The target is nicotinate-nucleotide adenylyltransferase from an uncultured bacterium.

Target sequence: MIQKIAIYWGAFDPPQLAHETIIKEAIHKLWLNKLYIVPSWPHAFKEFKTSTENRKKIMEIFVDSIDSDKVELCDVFLDGKIKNTTLETDRYFKEKLWFSPYQIFGSDLIDSMWLWDPSGEVAMRLPKIIVKRPWFEINVLKIANFIIFDPFADANISELSSTQVRENIKKNIFTWMNPALALYIRENWIYL

Starting minibinder sequence: SIDEIIEKIAVKIFKKAVKKGDLELLDVAMQNVLIILKLNPKLGIKVHKKVFKYALKNASPEILKKFYRYADIFEPIVMERGISN

Backbone model:
């Protein structure tokens, strides 16, 4: 029996309803046995950076809210001590699993993936689940080892970005995220 | 300097896309910013900060939604290169 294991690598800064939808739908529609949520090192732009402590708590609240025994937080890259590239992430999980798991990417990342240094060429060939996002068509001639997947029923959710959510938080708007997470972010003045 | 010329041209193209509400020109402008980031990371970050500020003030909602997706695309490129500033 082949185990379907995936990782969802990203900033999740903060996580929002598109992330939640992707995770839930991937487990159900792709029959995943396990999905690791792998938050990356925070944003290089220092004015958007939040503390490692807040990042960890945000991710714990988010993963807990999904309430699935198939979903697990992997926070080993969160404090920046280990370089969080696609290559290092694949190596970490390959060592533990004895195979490369699928990595989930939005279709918006495919055309720019070659720019990822040092991981770009490798990431284009590693096993991947590509999530359809609006405005960004998938050029399958550039990539290998992929499954294409459309989890979205609501166009408004499919269009979400964490950048938009962070700008909304500055305006005291907390739509598009889990309520418990919104409460934590508001009470702790995060992203202001 | 050559960097100042590149910055000025990149920002000018972006502003034109925003002023015209031209989503296809936005794609061109943002592809230019991504290439600048690859070749000269400090300049790319500087240009991105300038276009981000301009978009927040001037862009229509439709332009802004697509621009936000590009802003999220920018993040893994920075992380993969190990840039901090």
């Amino acid at each position: 029996m082949i185990q379907k294991i995936a990782i969802y690598w990203g900033a999740f800064d903060p996580p929002q309803l598109a992330h939640e939808t992707i995770i839930k739908e991937a487990i159900h529609k792709l029959w995943l046995n396990k999905l690791y949520i792998v938050p990356s090192w925070p944003h290089a732009f220092k004015e958007f950076k939040t503390s490692t402590e807040n990042r960890k708590k945000i991710m714990e609240i988010f993963v807990d809210s999904i309430d699935s025994d198939k979903v697990e937080l992997c926070d080993v890259f969160l404090d920046g001590k280990i370089k969080n590239t696609t290559l290092e992430t694949d190596r970490y999980f390959k060592e533990k699993l004895w195979f490369s798991p699928y990595q989930i990417f939005g279709s918006d990342l495919i055309d720019s993936m070659w720019l990822w240094d040092p991981s770009g060429e490798v990431a284009m060939r590693l096993p991947k689940i590509i999530v359809k996002r609006p405005w960004f068509e998938i050029n399958v001639l550039k990539i290998a080892n992929f499954i294409i997947f459309d989890p979205f029923a609501d166009a408004n959710i499919s269009e979400l970005s964490s950048t938009q959510v962070r700008e909304n938080i500055k305006k005291n708007i907390f739509t598009w995220m889990n309520p418990a997470l919104a409460l934590y972010i508001r009470e702790n003045w995060i992203y202001l | 300097s050559i960097d100042e010329i590149i910055e000025k041209i990149a920002v000018k193209i972006f502003k034109k896309a925003v002023k015209k509400g031209d989503l296809e020109l936005l794609d061109v402008a943002m592809q230019n910013v991504l290439i600048i980031l690859k070749l000269n990371p400090k300049l790319g970050i500087k240009v991105h900060k300038k276009v981000f500020k301009y978009a927040l003030k001037n862009a229509s909602p439709e332009i802004l939604k697509k621009f936000y997706r590009y802003a999220d695309i920018f993040e893994p490129i920075v992380m993969e290169r190990g840039i901090s500033n």

All structures and outcomes here reflect how a prediction model sees the interface, and none is a laboratory measurement.

## Variant 1: R69M, E75N, M79I

With R69M, E75N and M79I in binder helix 4, predicted affinity is far lower than for the starting design. Binder R69 originally forms a salt bridge with target D108, hydrogen-bonds to the target's L160 backbone and lies against its W135 and F136. Methionine cannot supply those polar interactions, but the variant has no reliably placed binding mode, and any of the three mutations could be responsible.

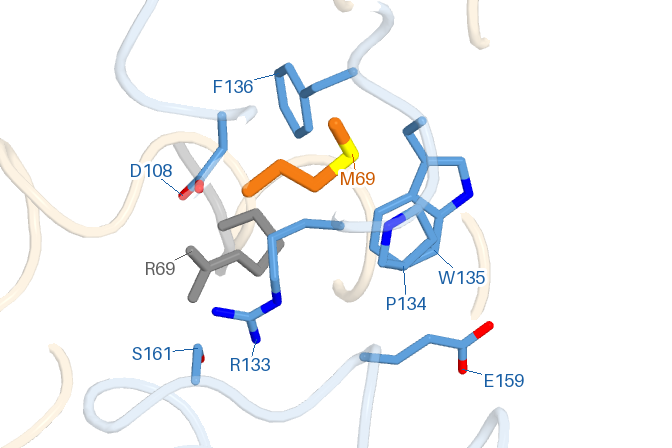
R69M laid onto the earlier pose near target D108, W135 and F136, with the old side chain gray, the new one orange and target residues blue. These views use one predicted model apiece and draw its polar contacts as dashes; a bond that most other predictions lack is treated as absent in the text.

## Variant 2: I73V

I73V, in helix 4, comes out behind the starting design in the prediction. Isoleucine touches target D108, L109 and F136. Valine, one carbon smaller, keeps the first two but no longer reaches F136. Poorer filling of this site is a likely explanation, and a new contact between binder M79 and target H43 does not make up the difference.

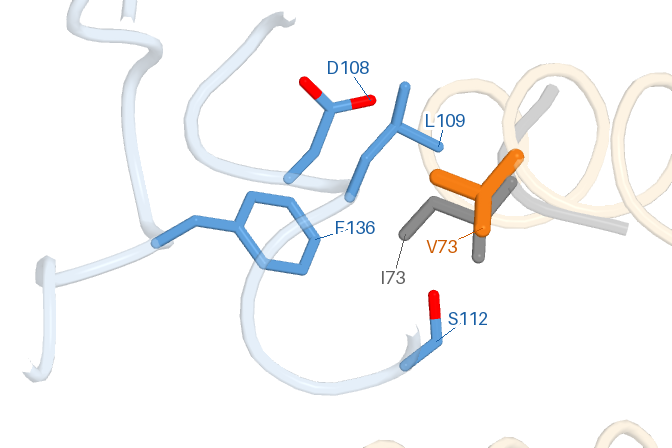
I73V with target D108, L109, S112 and F136.

## Variant 3: H48F, L56F

The helix 3 pair H48F and L56F is computed to be unfavorable. In the starting design, binder H48 rests against target F45, and binder L56 against target E167. The larger phenyl rings may fit poorly, but the variant's placement is too uncertain to show this, and neither mutation is tested alone.

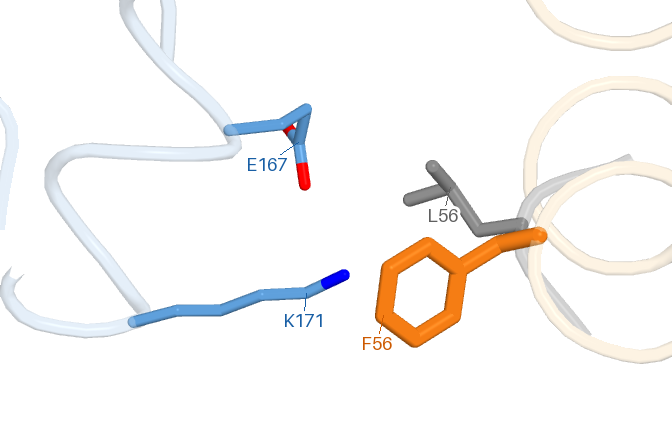
L56F beside target E167 and K171.

## Variant 4: L34T, K38R, E75D

Combining L34T and K38R in helix 2 with E75D in helix 4 makes the modelled interface deteriorate sharply. Beforehand, binder L34 grazes target S112 and L115, binder K38 leans on target L115, and binder E75 meets target A11 and H43. Every charge is preserved, yet the prediction no longer settles on a complex. Side-chain shape or polarity presumably matters at one or more of these positions.

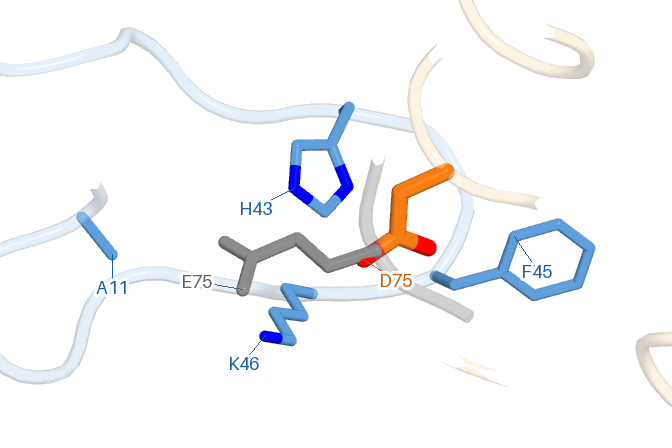
E75D near target A11, H43, F45 and K46.

## Variant 5: I73L, E75K, R81E

I73L, E75K and R81E, all in helix 4, together fall far behind in the prediction. Binder R81 starts out with a salt bridge and a backbone hydrogen bond to target D117, and a glutamate there would set two acids side by side. That is only one candidate cause: position 75 also reverses charge, position 73 changes branching, and no dependable pose emerges.

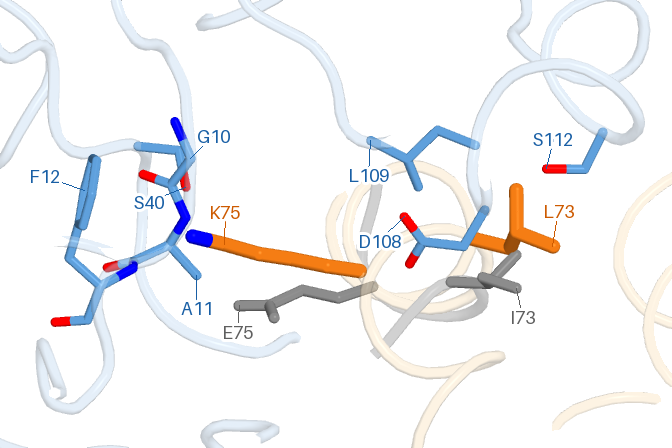
E75K and I73L laid onto the earlier pose, with target A11, S40, D108 and L109.

## Variant 6: D72N, E80K

Predicted affinity is much lower with D72N and E80K in helix 4. Both original acids accept hydrogen bonds: binder D72 from the target's S162 and T163 backbone and T163 hydroxyl, and binder E80 from target T86 and S119. Asparagine replaces one acceptor oxygen with a donor group, and the lysine side chain cannot accept at all. Disruption of either network could explain why the binder is no longer placed with confidence.

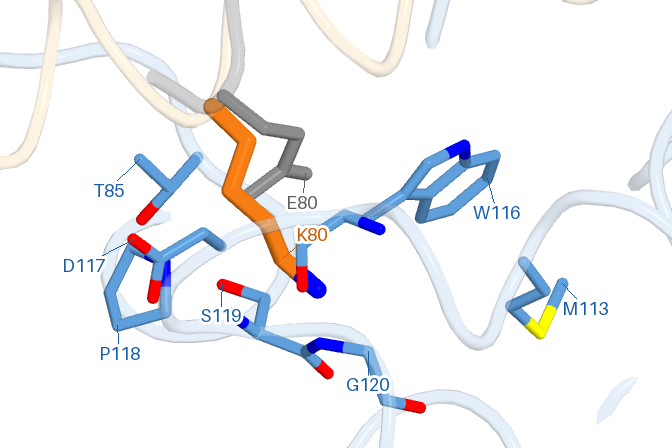
E80K laid onto the earlier pose near target T85, W116 and S119.

## Variant 7: K38Y

The modelled interface improves with K38Y in helix 2. Lysine contacts only target L115, whereas tyrosine reaches both W114 and L115, suggesting that an aromatic ring suits this hydrophobic patch. Binder I77 and R81 also gain contact with target W116. The improvement comes despite the loss of binder R81's salt bridge to target D117, and of contacts from binder P76 and M79 to target W9 and S40, respectively. K38Y is carried forward in the new running best.

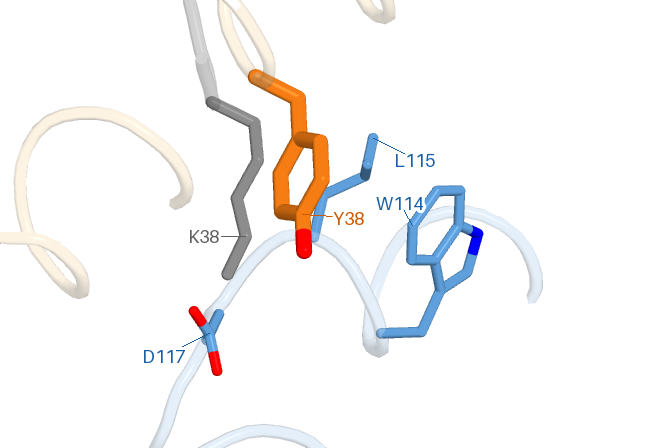
K38Y with target W114, L115 and D117.

## Variant 8: K66L, M79G

Adding K66L and M79G to helix 4 is computed to be strongly unfavorable. In the running best, binder K66 lies against target W135 and binder M79 against target H43. Glycine removes a side chain and tends to destabilize helices, but the leucine could equally be at fault. The variant's pose is too doubtful to separate them.

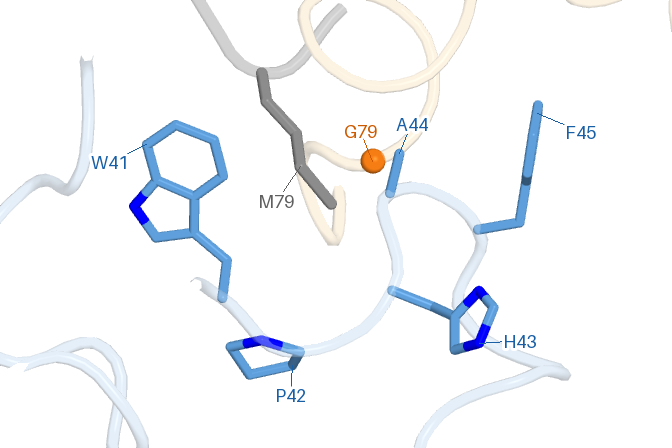
M79G laid onto the earlier pose beside target W41, H43 and F45.

## Variant 9: L34E

On its own, the helix 2 mutation L34E leaves predicted affinity far lower. Binder L34 only brushes target L115, so lost contact hardly explains why a well-defined complex disappears. A charge may be costly beside this hydrophobic patch, or the leucine may support the binder's own fold.

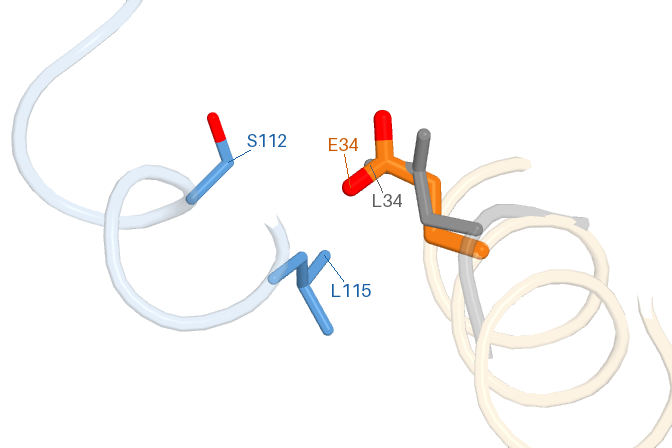
L34E laid onto the earlier pose near target S112 and L115.

## Variant 10: I73F

With I73F in helix 4, the modelled interface deteriorates severely. Isoleucine sits against target D108 and F136 in the running best, while the phenylalanine variant cannot be reliably positioned. Since the smaller valine also loses ground, the site seems to want a side chain close to isoleucine in size and shape.

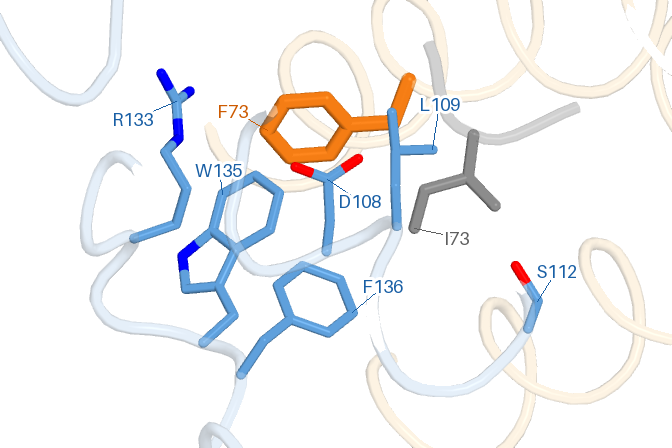
I73F among target D108, L109, W135 and F136.

## Variant 11: E75Q

E75Q in helix 4 comes out far behind the running best in the prediction. Glutamine keeps the size of glutamate and removes its charge, and the binding mode becomes uncertain. Binder E75 makes only glancing contact with target A11 and H43 at this stage, so the contacts do not explain so large an effect.

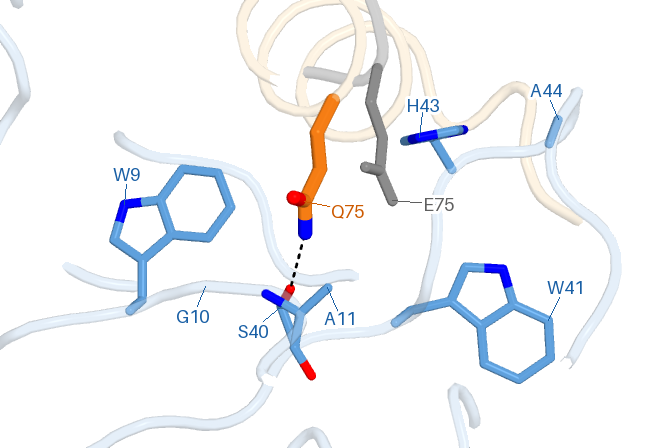
E75Q near target W9, A11, S40 and H43.

## Variant 12: E80D

Predicted affinity is lower after E80D in helix 4. Aspartate retains the hydrogen bonds to the target's T86 backbone and S119, but loses the one to the T86 side chain. Binder Y38 and R81 also lose touch with target W114 and W116, respectively, although binder D72 gains backbone hydrogen bonds from target S162 and T163. Glutamate's extra methylene probably provides the reach to engage target T86 fully.

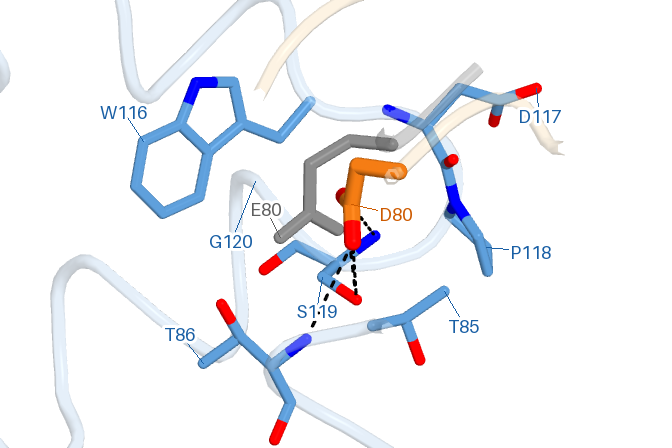
E80D with target T85, T86, W116 and S119.

## Variant 13: L56R, M79S

L56R in helix 3 and M79S in helix 4 together come out ahead in the prediction. Arginine keeps leucine's contact with target E167 and adds a salt bridge to it, despite the nearby positive charge of target K170. Serine gives up methionine's packing against target H43 and only skims the surface. Among other shifts, binder D72 gains a hydrogen bond to the target's S162 backbone, while binder I73 loses target F136 and binder E80 loses its bond to target S119. The salt bridge is a plausible source of the gain, though its effect is not isolated. Both mutations join K38Y in the running best.

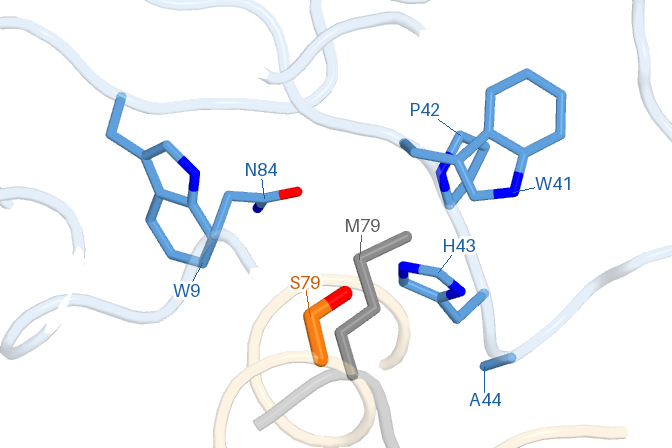
M79S near target W9, W41, H43 and N84.

## Variant 14: P76H

P76H in helix 4 is computed to be favorable. Proline touches target W9 and L109, and histidine keeps both while extending to W116. Its ring may fill the space by these tryptophans better, and removing proline may also relax the helix. Binder E75 gains a salt bridge to target R166, and binder I73 and E80 recover their links to target F136 and S119, though helix 2 sheds contacts with target W114 and L115. The running best now includes P76H.

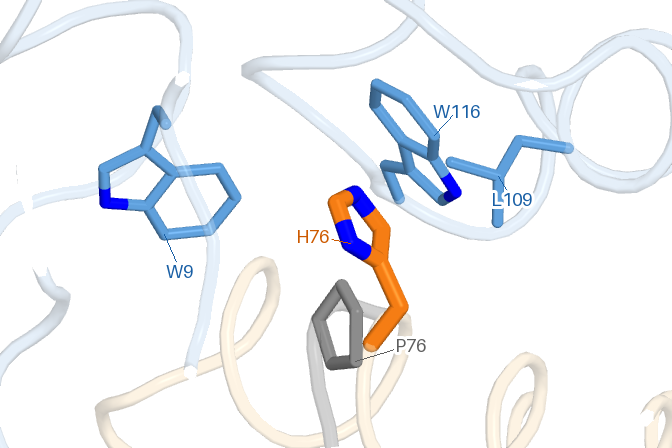
P76H with target W9, L109 and W116.

## Variant 15: R69K, E75L

R69K with E75L, both in helix 4, leaves predicted affinity about the same. Lysine preserves the salt bridge to target D108 and the contacts with target W135 and F136, but loses the hydrogen bond to the target's L160 backbone. Leucine exchanges salt bridges with target K46 and R166 for contact with target F45. Despite the E75Q result, an acid at binder position 75 is evidently dispensable in this setting, perhaps because hydrophobic contact compensates. Neither mutation is kept.

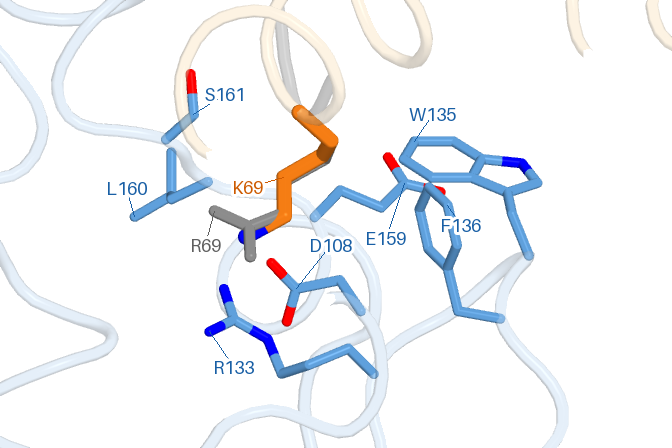
R69K among target D108, R133, W135, F136 and L160.

## Variant 16: F74Y, I77L, R81N

When F74Y, I77L and R81N enter helix 4, the modelled interface improves. Binder Y74 meets target F45, where phenylalanine had no consistent partner. Binder L77 keeps target L115 and adds W116. Binder N81 retains arginine's contact with target W116, adds D117, and hydrogen-bonds to the target backbone at L115 and D117, a role well suited to a short amide. Each position gains something, so none can take sole credit. All three pass into the running best.

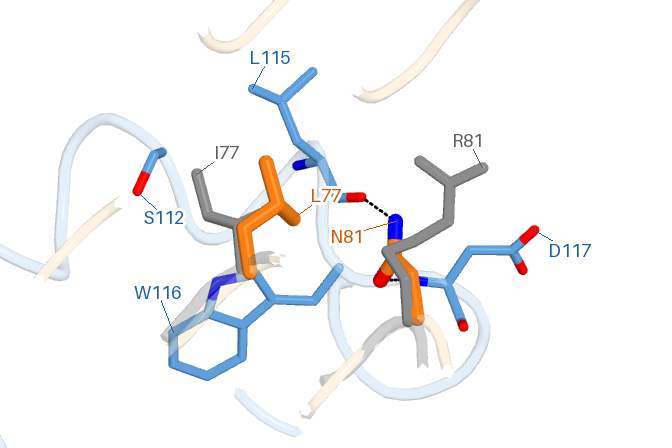
R81N and I77L beside target L115, W116 and D117.

## Variant 17: D72L

D72L in helix 4 is computed to be highly unfavorable. Aspartate nestles against target S161 and hydrogen-bonds to the target's S162 and T163 backbone and T163 hydroxyl. Leucine can make none of these bonds, and the variant has no trustworthy pose. Leaving those polar groups without a partner is the likely cost.

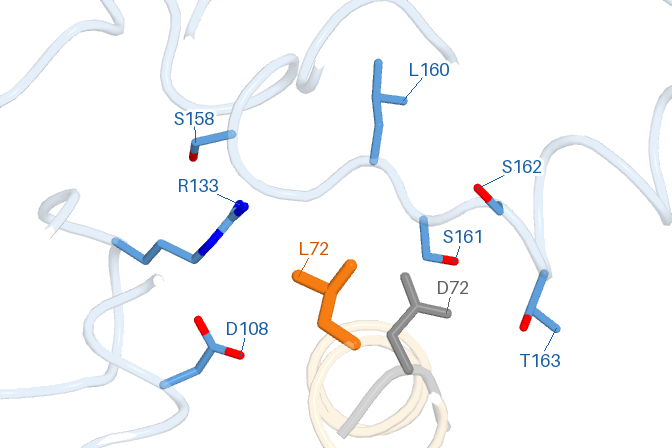
D72L near target S161, S162 and T163.

## Variant 18: K66L, S84N

K66L in helix 4 and S84N in the following loop come out far behind in the prediction. Leucine keeps lysine's contact with target W135 and adds F136. Asparagine loses serine's faint contact with target A44 and F45, and binder N85 also parts from target F45. Other contacts are gained elsewhere, so these changes do not readily explain the size of the drop. K66L appears in two heavy losses, but never alone.

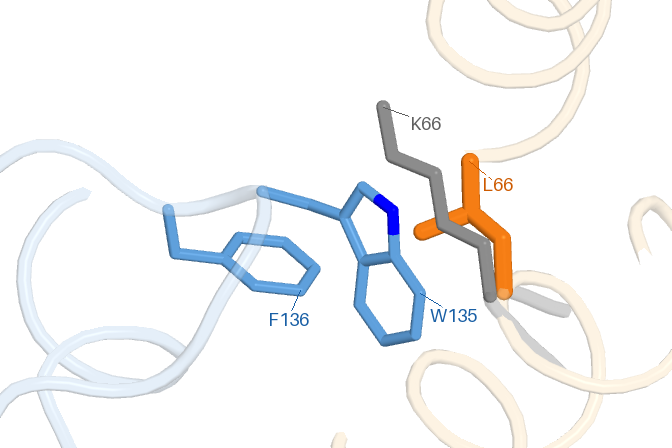
K66L with target W135 and F136.

## The final design

Variant 16 is the best overall, with predicted affinity far higher than at the start and a confidently modelled interface. It carries K38Y, L56R, F74Y, P76H, I77L, M79S and R81N.

Final sequence: SIDEIIEKIAVKIFKKAVKKGDLELLDVAMQNVLIILYLNPKLGIKVHKKVFKYARKNASPEILKKFYRYADIYEHLVSENGISN

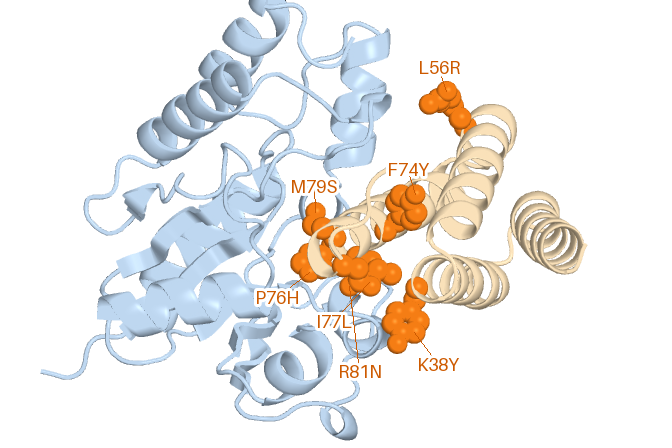
The whole final complex, with the target pale blue, the binder pale orange and side chains that differ from the start as orange spheres.

## What the target wants

The predictions favor an interface carried by binder helix 4 and anchored by two hydrogen-bonding acids: aspartate at 72 for target S162 and T163, and glutamate at 80 for target T86 and S119. A long, positive side chain at binder position 69 pairs with target D108, and isoleucine at 73 fits against target D108, L109 and F136.

Around target W9 and W114 to W116, the predictions favor rings, with binder Y38 and H76 each helping as a single mutation. Other preferences rest on combined mutations: arginine at 56 opposite target E167, serine at 79, tyrosine at 74 against target F45, leucine at 77 against target L115 and W116, and asparagine at 81 for the neighboring target backbone.

The clearest things to avoid in the binder, as computed, are a hydrophobic replacement for D72, a shorter acid at 80, a smaller or bulkier residue at 73, and an acid at 34. Position 75 appears to depend on context, with glutamine strongly disfavored and leucine tolerated later alongside R69K. The predictions therefore support keeping glutamate there and, less certainly, lysine at 66.